Q: The target is a bacterial nucleotidyltransferase family protein: MTGQPSLGNELFEFVRGLELPGGDYAVFGSGPLIVRGIVEATNDLDIICRGEAWERVREVGEISSFDDGNECVNLLDGRITFGVTWKYGAFDLDELIDTAEIIQDLPFVRLEHVVAYKEAADRPKDRKHLAVLRRWSGG

The starting nanobody, numbered sequentially along its chain, is: QVQLQESGGGLVQAGGSLRLSCAASGSIPSIVSMTWYRQAPGKQREWVATMLSSGSKLYASSVEGRFTLSRDNAKNTVYLQMNSLKPEDTAVYYCNLLQRGKQYWGQGTQVTVSS

The predicted pose of the binder on its target:
């Protein structure tokens, strides 16, 4: 347990404890890389959600907006961000959630979708993560 | 089925300390987390600190280093020790218990920090 801190474990534990309706959310962004140990844990989780999961997080979280004006909900001082809308690439929110992989009792967006998202976002950190992922997969 | 009672609020001068308690009653088998929120007049409710069932403790950046969580499982109680209080800590403090995906809220306890 060196390498401080593993905020991913604590943040994942908190999200598991919300017991959001299965099939209504998935961990997105860098989370699928973090849970697999492909990249270092960050201080943040991004979660896509819909329906009852969205309504539950709005009850306790801070209502805010992404830079593009779409609504989001922040928990734990912004360490966890939930959103119902998606603007990067040609992603279907329902497909991302419906095809999510269960890892350590949480649903994660599949890696191919994360790759597409990071390619569309094309920020320096996204390019770094894509390079690490390519080496990890051998491809 | 679960009831929460906060206590320990009051009026204190800046730099002072208070200890809040959140006692849970009823049948409480599988507590996932107990969380403190606060809300000042005219503002959105703000997360303060969370105690996870694992014992992990998470704090908002505005209170880290000044506030400390602890718990007494025999009493089903979580405590928030608030030190070095500032006027901006003035708010009603609410505890929230998360159990099997359901949330329970206390009625809140007022904390007022005078300068």
């Amino acid at each position: 347990m060196t390498g401080q801190p593993s905020l991913g474990n604590e943040l994942f534990e908190f999200v598991r404890g919300l017991e959001l309706p299965g099939g209504d959310y998935a961990v997105f962004g860098s989370g699928p890389l973090i849970v697999r140990g492909i990249v270092e844990a960050t201080n943040d989780l991004d979660i896509i959600c819909r329906g009852e999961a969205w309504e539950r997080v709005r009850e306790v979280g801070e209502i805010s907006s992404f830079d593009d004006g779409n609504e989001c909900v922040n928990l734990l001082d912004g360490r966890i961000t939930f959103g119902v809308t998606w603007k990067y690439g040609a992603f279907d929110l329902d497909e991302l959630i419906d095809t999510a992989e269960i890892i350590q009792d949480l649903p994660f967006v599949r890696l191919e979708h994360v790759v597409a998202y990071k390619e569309a976002a094309d920020r320096p950190k996204d390019r770094k993560h894509l390079a690490v992922l390519r080496r990890w997969s051998g491809g | 089925q679960v009831q929460l009672q906060e206590s320990g609020g009051g009026l204190v001068q800046a730099g002072g300390s208070l200890r809040l308690s959140c006692a849970a009653s009823g049948s409480i088998p599988s507590i996932v987390s107990m969380t403190w929120y606060r809300q000042a007049p005219g503002k959105q409710r703000e997360w303060v600190a969370t105690m996870l069932s694992s014992g992990s403790k998470l704090y908002a950046s505005s209170v880290e280093g000044r506030f400390t969580l602890s718990r007494d499982n025999a009493k089903n109680t979580v405590y928030l020790q608030m030190n070095s209080l500032k006027p901006e800590d003035t708010a009603v403090y609410y505890c929230n218990l998360l159990q099997r995906g359901k949330q329970y809220w206390g009625q809140g306890t007022q904390v007022t920090v005078s300068s």

A: All structures and binding effects here are computed rather than measured, so they may be mistaken.

Q: The first step is L52R in the binder's CDR2, where the leucine rests against target E13 and F14. What does it do to predicted affinity?

A: It lowers it sharply, and the starting design remains the parent sequence. The variant has no reliable pose, so its contacts are unknown. Arginine might seem a match for E13, but it probably sacrifices a compact, nonpolar fit against the F14 ring.

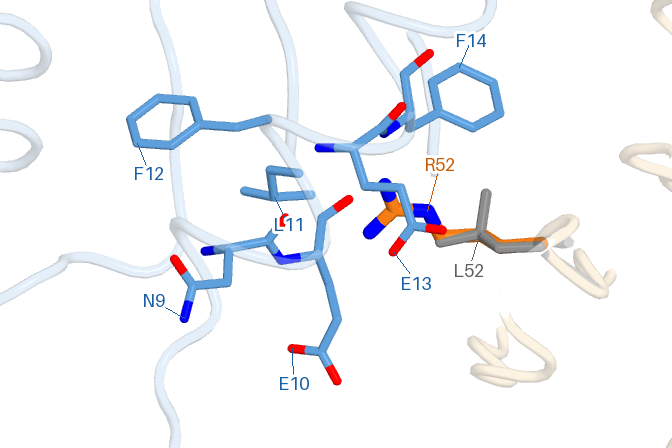
L52R is overlaid on the earlier pose near target E10, E13 and F14, with the old side chain gray, the new one orange and target residues blue. Throughout, dashed lines are the polar contacts of just the one model drawn; a bond that most other predictions lack is treated as absent in the text.

Q: Binder S33, in CDR1, only grazes target F14. Should I prioritize S33L when choosing which binders to make?

A: Yes, predicted binding rises, and S33L joins the parent sequence. The leucine lies against F14 and G17 on a target helix, while binder L98 picks up target V60. Glycine's lack of a side chain likely leaves a hollow beside F14 that leucine fills better than serine.

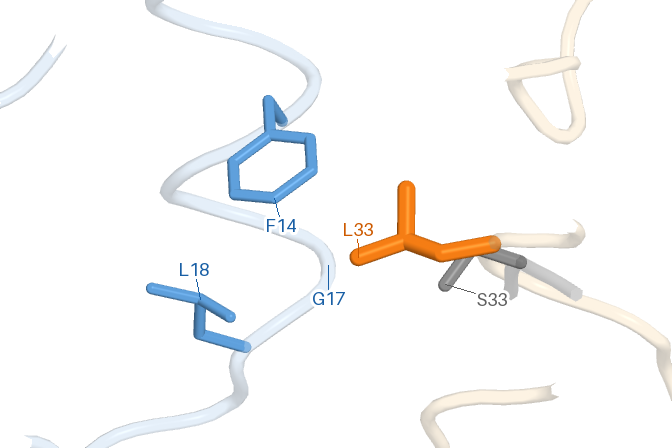
S33L is shown with target F14, G17 and L18.

Q: Binder S56, in CDR2, sits at the fringe of target E10 and E13. Is S56L going to bind worse?

A: Yes, far worse in the prediction, so serine stays. No dependable pose emerges to show why. One possibility is that a purely hydrophobic side chain is poorly suited to a spot beside two carboxylates, which favor water or polar partners.

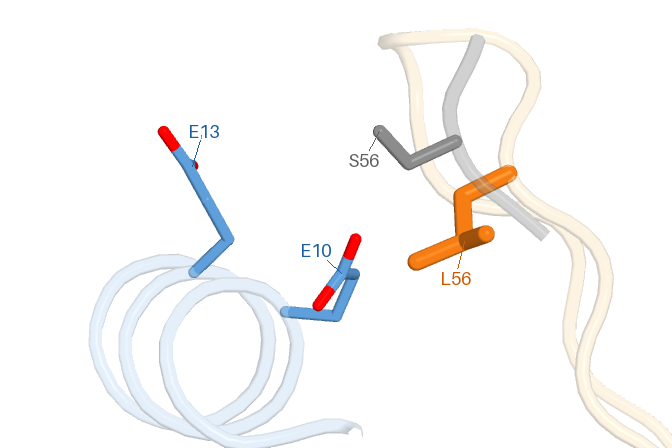
S56L is shown with target E10 and E13.

Q: Binder R100, in CDR3, brushes target E19 and R56. Rank R100K against the parent sequence: which binds more strongly?

A: Neither; they look equivalent in the prediction, and arginine is kept. K100 forms a backbone hydrogen bond with target E19, and binder L33 reaches target L18, but binder L98 loses V60. Swapping one long, positive side chain for another probably matters little where contact is so light.

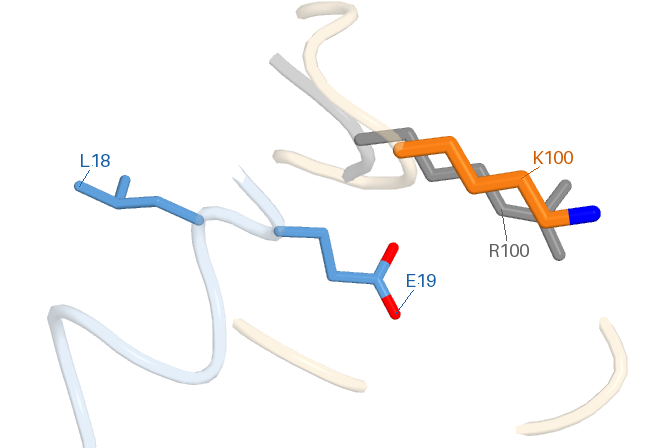
R100K is shown with target L18 and E19.

Q: Back at binder S56, with its faint contact to target E10 and E13, what does S56T do to affinity?

A: Nothing meaningful; predicted affinity holds steady and the parent sequence is unchanged. Threonine leans on target E10, while binder L52 loses E10 and binder L98 loses V60. Unlike leucine, threonine keeps a hydroxyl, which may be why this acidic neighborhood accepts it.

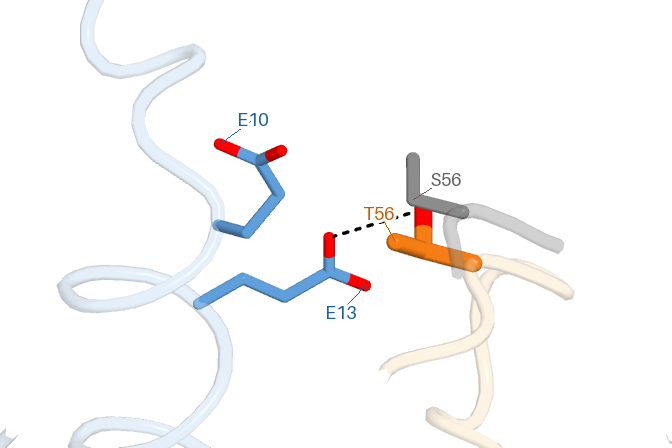
S56T is shown with target E10 and E13.

Q: In the parent sequence, binder L52 touches target E10, E13 and F14. Should I prioritize L52H?

A: No, predicted binding falls steeply, and leucine stays. As with arginine, the model finds no trustworthy pose. Two different polar replacements faring badly suggests that this position needs leucine's shape and oily surface, despite the glutamates nearby.

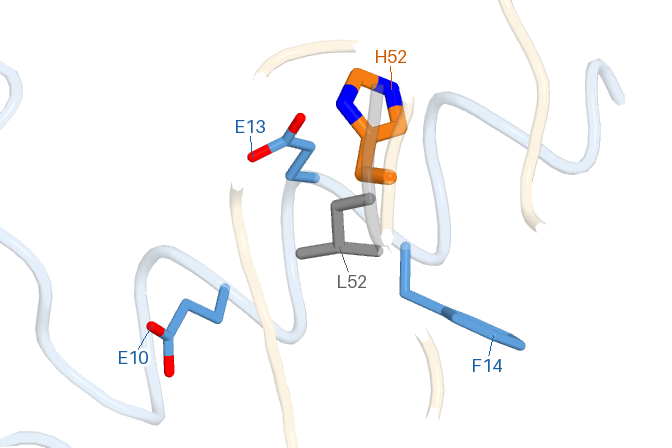
L52H is overlaid on the earlier pose beside target E10, E13 and F14.

Q: Binder T50, in CDR2, also sits against target F14. Is T50Y going to bind worse?

A: Yes, it is predicted to bind much worse and is set aside. Tyrosine keeps F14 and adds target L76, so the contacts alone do not explain the drop. Its large ring may crowd a space that threonine already fits.

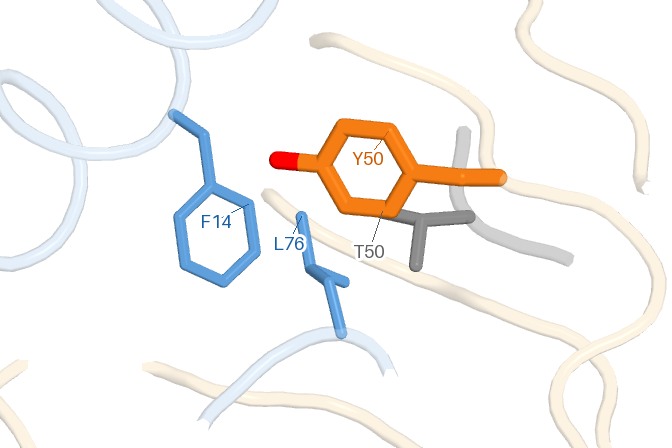
T50Y is shown with target F14 and L76.

Q: Binder V32, in CDR1, has no lasting target contact in the parent sequence. How does V32L rank against that parent?

A: They are level in predicted binding, so valine remains. Leucine makes no stable contact either, although the neighboring binder L33 gains target L18. Position 32 seems to lie outside the main contact surface, where an extra carbon has little to do.

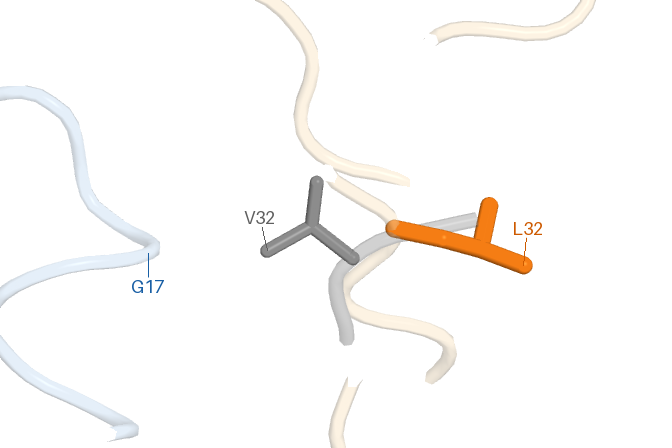
V32L is shown with target G17.

Q: Next is L52H/R100K. Binder L52 lies against target E10, E13 and F14, and binder R100 skims target E19 and R56. What does the pair do to affinity?

A: It lowers predicted affinity, and neither mutation is kept. The binder adopts a different pose, with H52 against target L18 and K100 touching target E59, including a hydrogen bond between their backbones. Since R100K alone is neutral and L52H alone is damaging, histidine is the likelier cause.

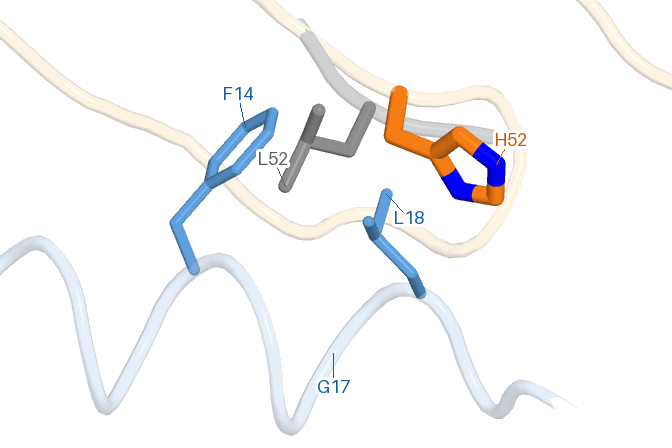
L52H is shown near target F14, G17 and L18, with the old binder overlaid on the new pose.

Q: Binder S54, in CDR2, hydrogen bonds to target E13 through both its backbone and its side chain. Should I prioritize S54E?

A: No, predicted binding falls, so serine is retained. Glutamate still touches E13, but the hydrogen bonds give way to two negative charges close together, which probably repel. Other contacts shift, with binder S56 bonding to E13 and binder L58 reaching target F14, but evidently do not compensate.

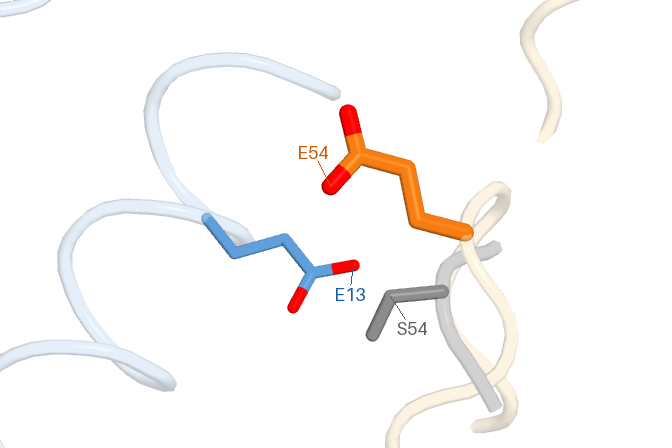
S54E is shown with target E13.

Q: Binder G101, in CDR3, makes only glancing contact with target L18 and V60. Is G101L going to bind worse?

A: No, it is predicted to bind better, and the parent sequence now carries S33L/G101L. The leucine nestles against target L18, L20 and R56, probably covering hydrophobic surface that glycine leaves open, including the carbon stem of the arginine. Elsewhere, binder L33, S61 and R100 gain target L18, R79 and E19 respectively, while binder L98 loses V60.

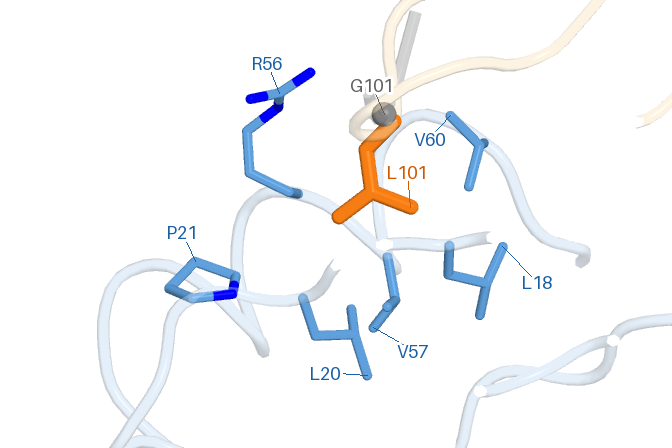
G101L is shown with target L18, L20, P21, R56, V57 and V60.

Q: Binder T35, in CDR1, has no persistent target contact, and binder Q103, in CDR3, rests on target V60. Which binds more strongly, T35S/Q103N or the parent sequence?

A: The variant appears stronger in the prediction, and both mutations are carried forward. S35 remains out of contact, while N103 keeps V60 and adds a hydrogen bond to its backbone. Binder W47 gains a backbone hydrogen bond with target D77 and binder L98 regains V60, though the new contacts of binder S61 and R100 disappear. The shorter amide may be better placed, but neither mutation appears alone, so the credit cannot be assigned.

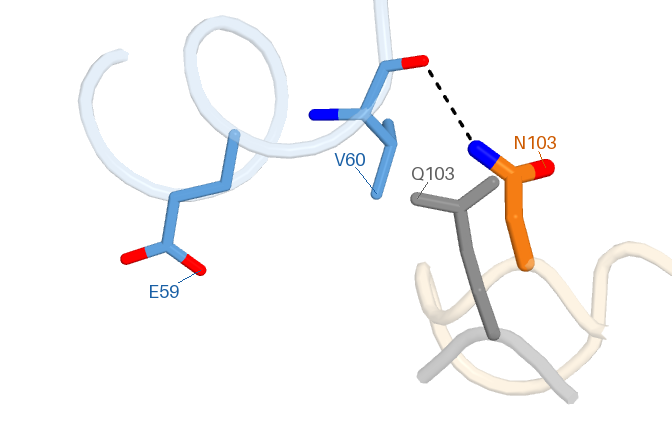
Q103N is shown with target E59 and V60.

Q: Binder S56 still hardly meets target E10 and E13. What does S56R do to affinity?

A: Predicted affinity is essentially unchanged, so serine stays. Arginine forms a salt bridge with target E13, lies along E10 and hydrogen bonds to the backbone of L7, but also approaches the positive target R16. That repulsion, and the cost of fixing a flexible side chain in place, may cancel the gains.

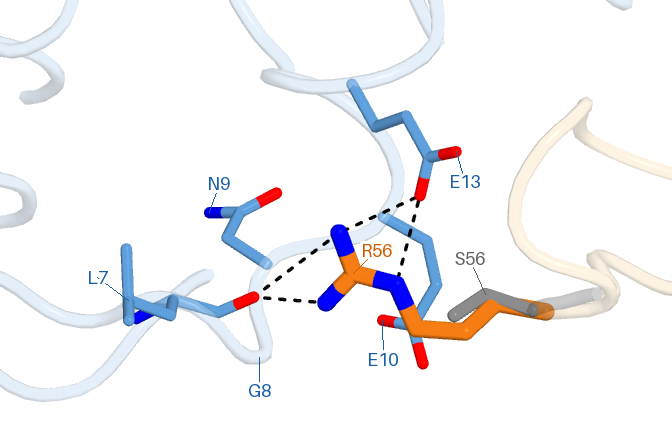
S56R is shown with target L7, G8, N9, E10 and E13.

Q: Binder L58, in CDR2, presses against target E10 and L11. Should I prioritize L58V?

A: No, predicted binding drops heavily, and leucine is kept. Valine loses L11 and only skirts target E10 and R79, and binder L98 slips off V60. Valine is hydrophobic too, but it is probably too short to span the gap to L11.

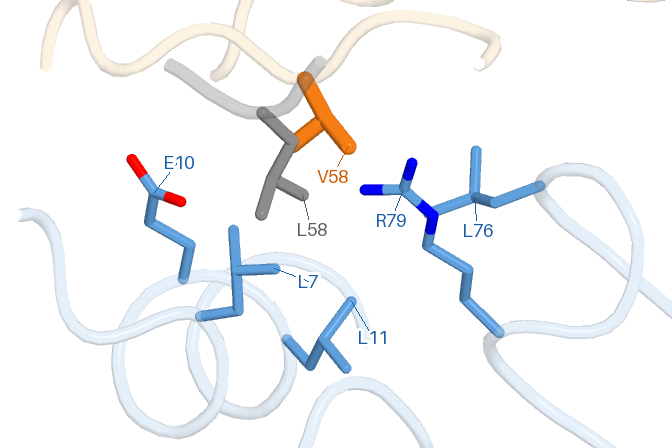
L58V is shown with target L7, E10, L11, L76 and R79.

Q: Binder V32 still makes no consistent contact with the target. Is V32I going to bind worse?

A: No, about equally in the prediction, and the parent sequence stands. Isoleucine does not engage the target either. Together with V32L, this suggests that similar aliphatic side chains are interchangeable here.

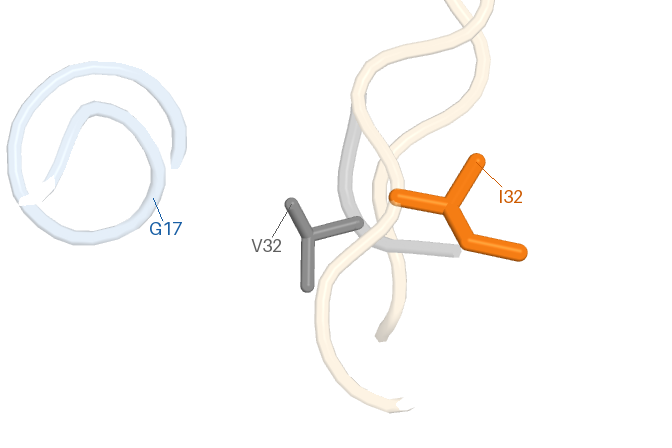
V32I is shown with target G17.

Q: Binder L33 covers target F14, G17 and L18, and binder L101 meets target L18, L20 and R56. How does L33V/L101E rank against the parent sequence?

A: The parent is predicted to bind far more strongly, so both leucines stay. V33 keeps F14 and G17 but misses L18, and E101 leaves the hydrophobic patch, only grazing target E52 and R56. Binder W47 and N103 also lose their hydrogen bonds to target D77 and V60, though N103 finds E59. Both mutations give up L18, a plausible cause, but their shares cannot be separated.

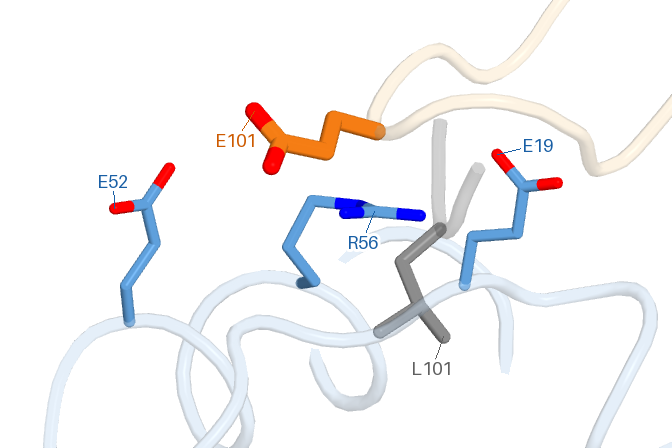
L101E is shown near target E19, E52 and R56, with the old binder overlaid on the new pose.

Q: Which design comes out best overall?

A: The one carrying S33L/T35S/G101L/Q103N, which has a confidently modelled interface and is predicted to bind far better than the start: QVQLQESGGGLVQAGGSLRLSCAASGSIPSIVLMSWYRQAPGKQREWVATMLSSGSKLYASSVEGRFTLSRDNAKNTVYLQMNSLKPEDTAVYYCNLLQRLKNYWGQGTQVTVSS

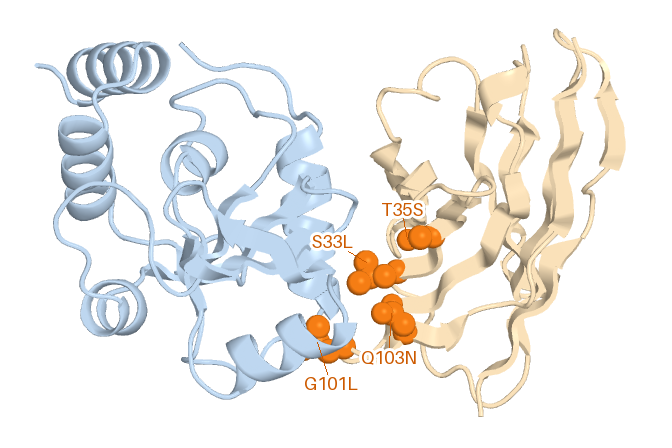
The whole final complex is shown with the target pale blue, the binder pale orange and the mutated side chains as orange spheres.

Q: What does this target want from a binder?

A: The predictions favor well-fitted hydrophobic side chains along the target stretch from E10 to L20. That means leucines at binder position 58 against target L11, at 52 and 33 around target F14, and at 101 against target L18 and L20, with a compact threonine at 50.

Polar contacts border this core. Binder S53 and S54 hydrogen bond to target E13, and binder N103, favored together with S35, bonds to the backbone of target V60. Binder W47 and L98 add packing at target L76 and V60, and binder Y59 and R100 make backbone hydrogen bonds with target R79 and R56, though apart from R100 these positions are untested. There is room for conservative changes at binder 32 and 100, and for threonine or arginine at 56, with no predicted gain.

The predictions argue against arginine or histidine at binder 52, a bulky ring at 50, a negative charge at 54, leucine at 56, a shorter side chain at 58, and valine at 33 combined with glutamate at 101.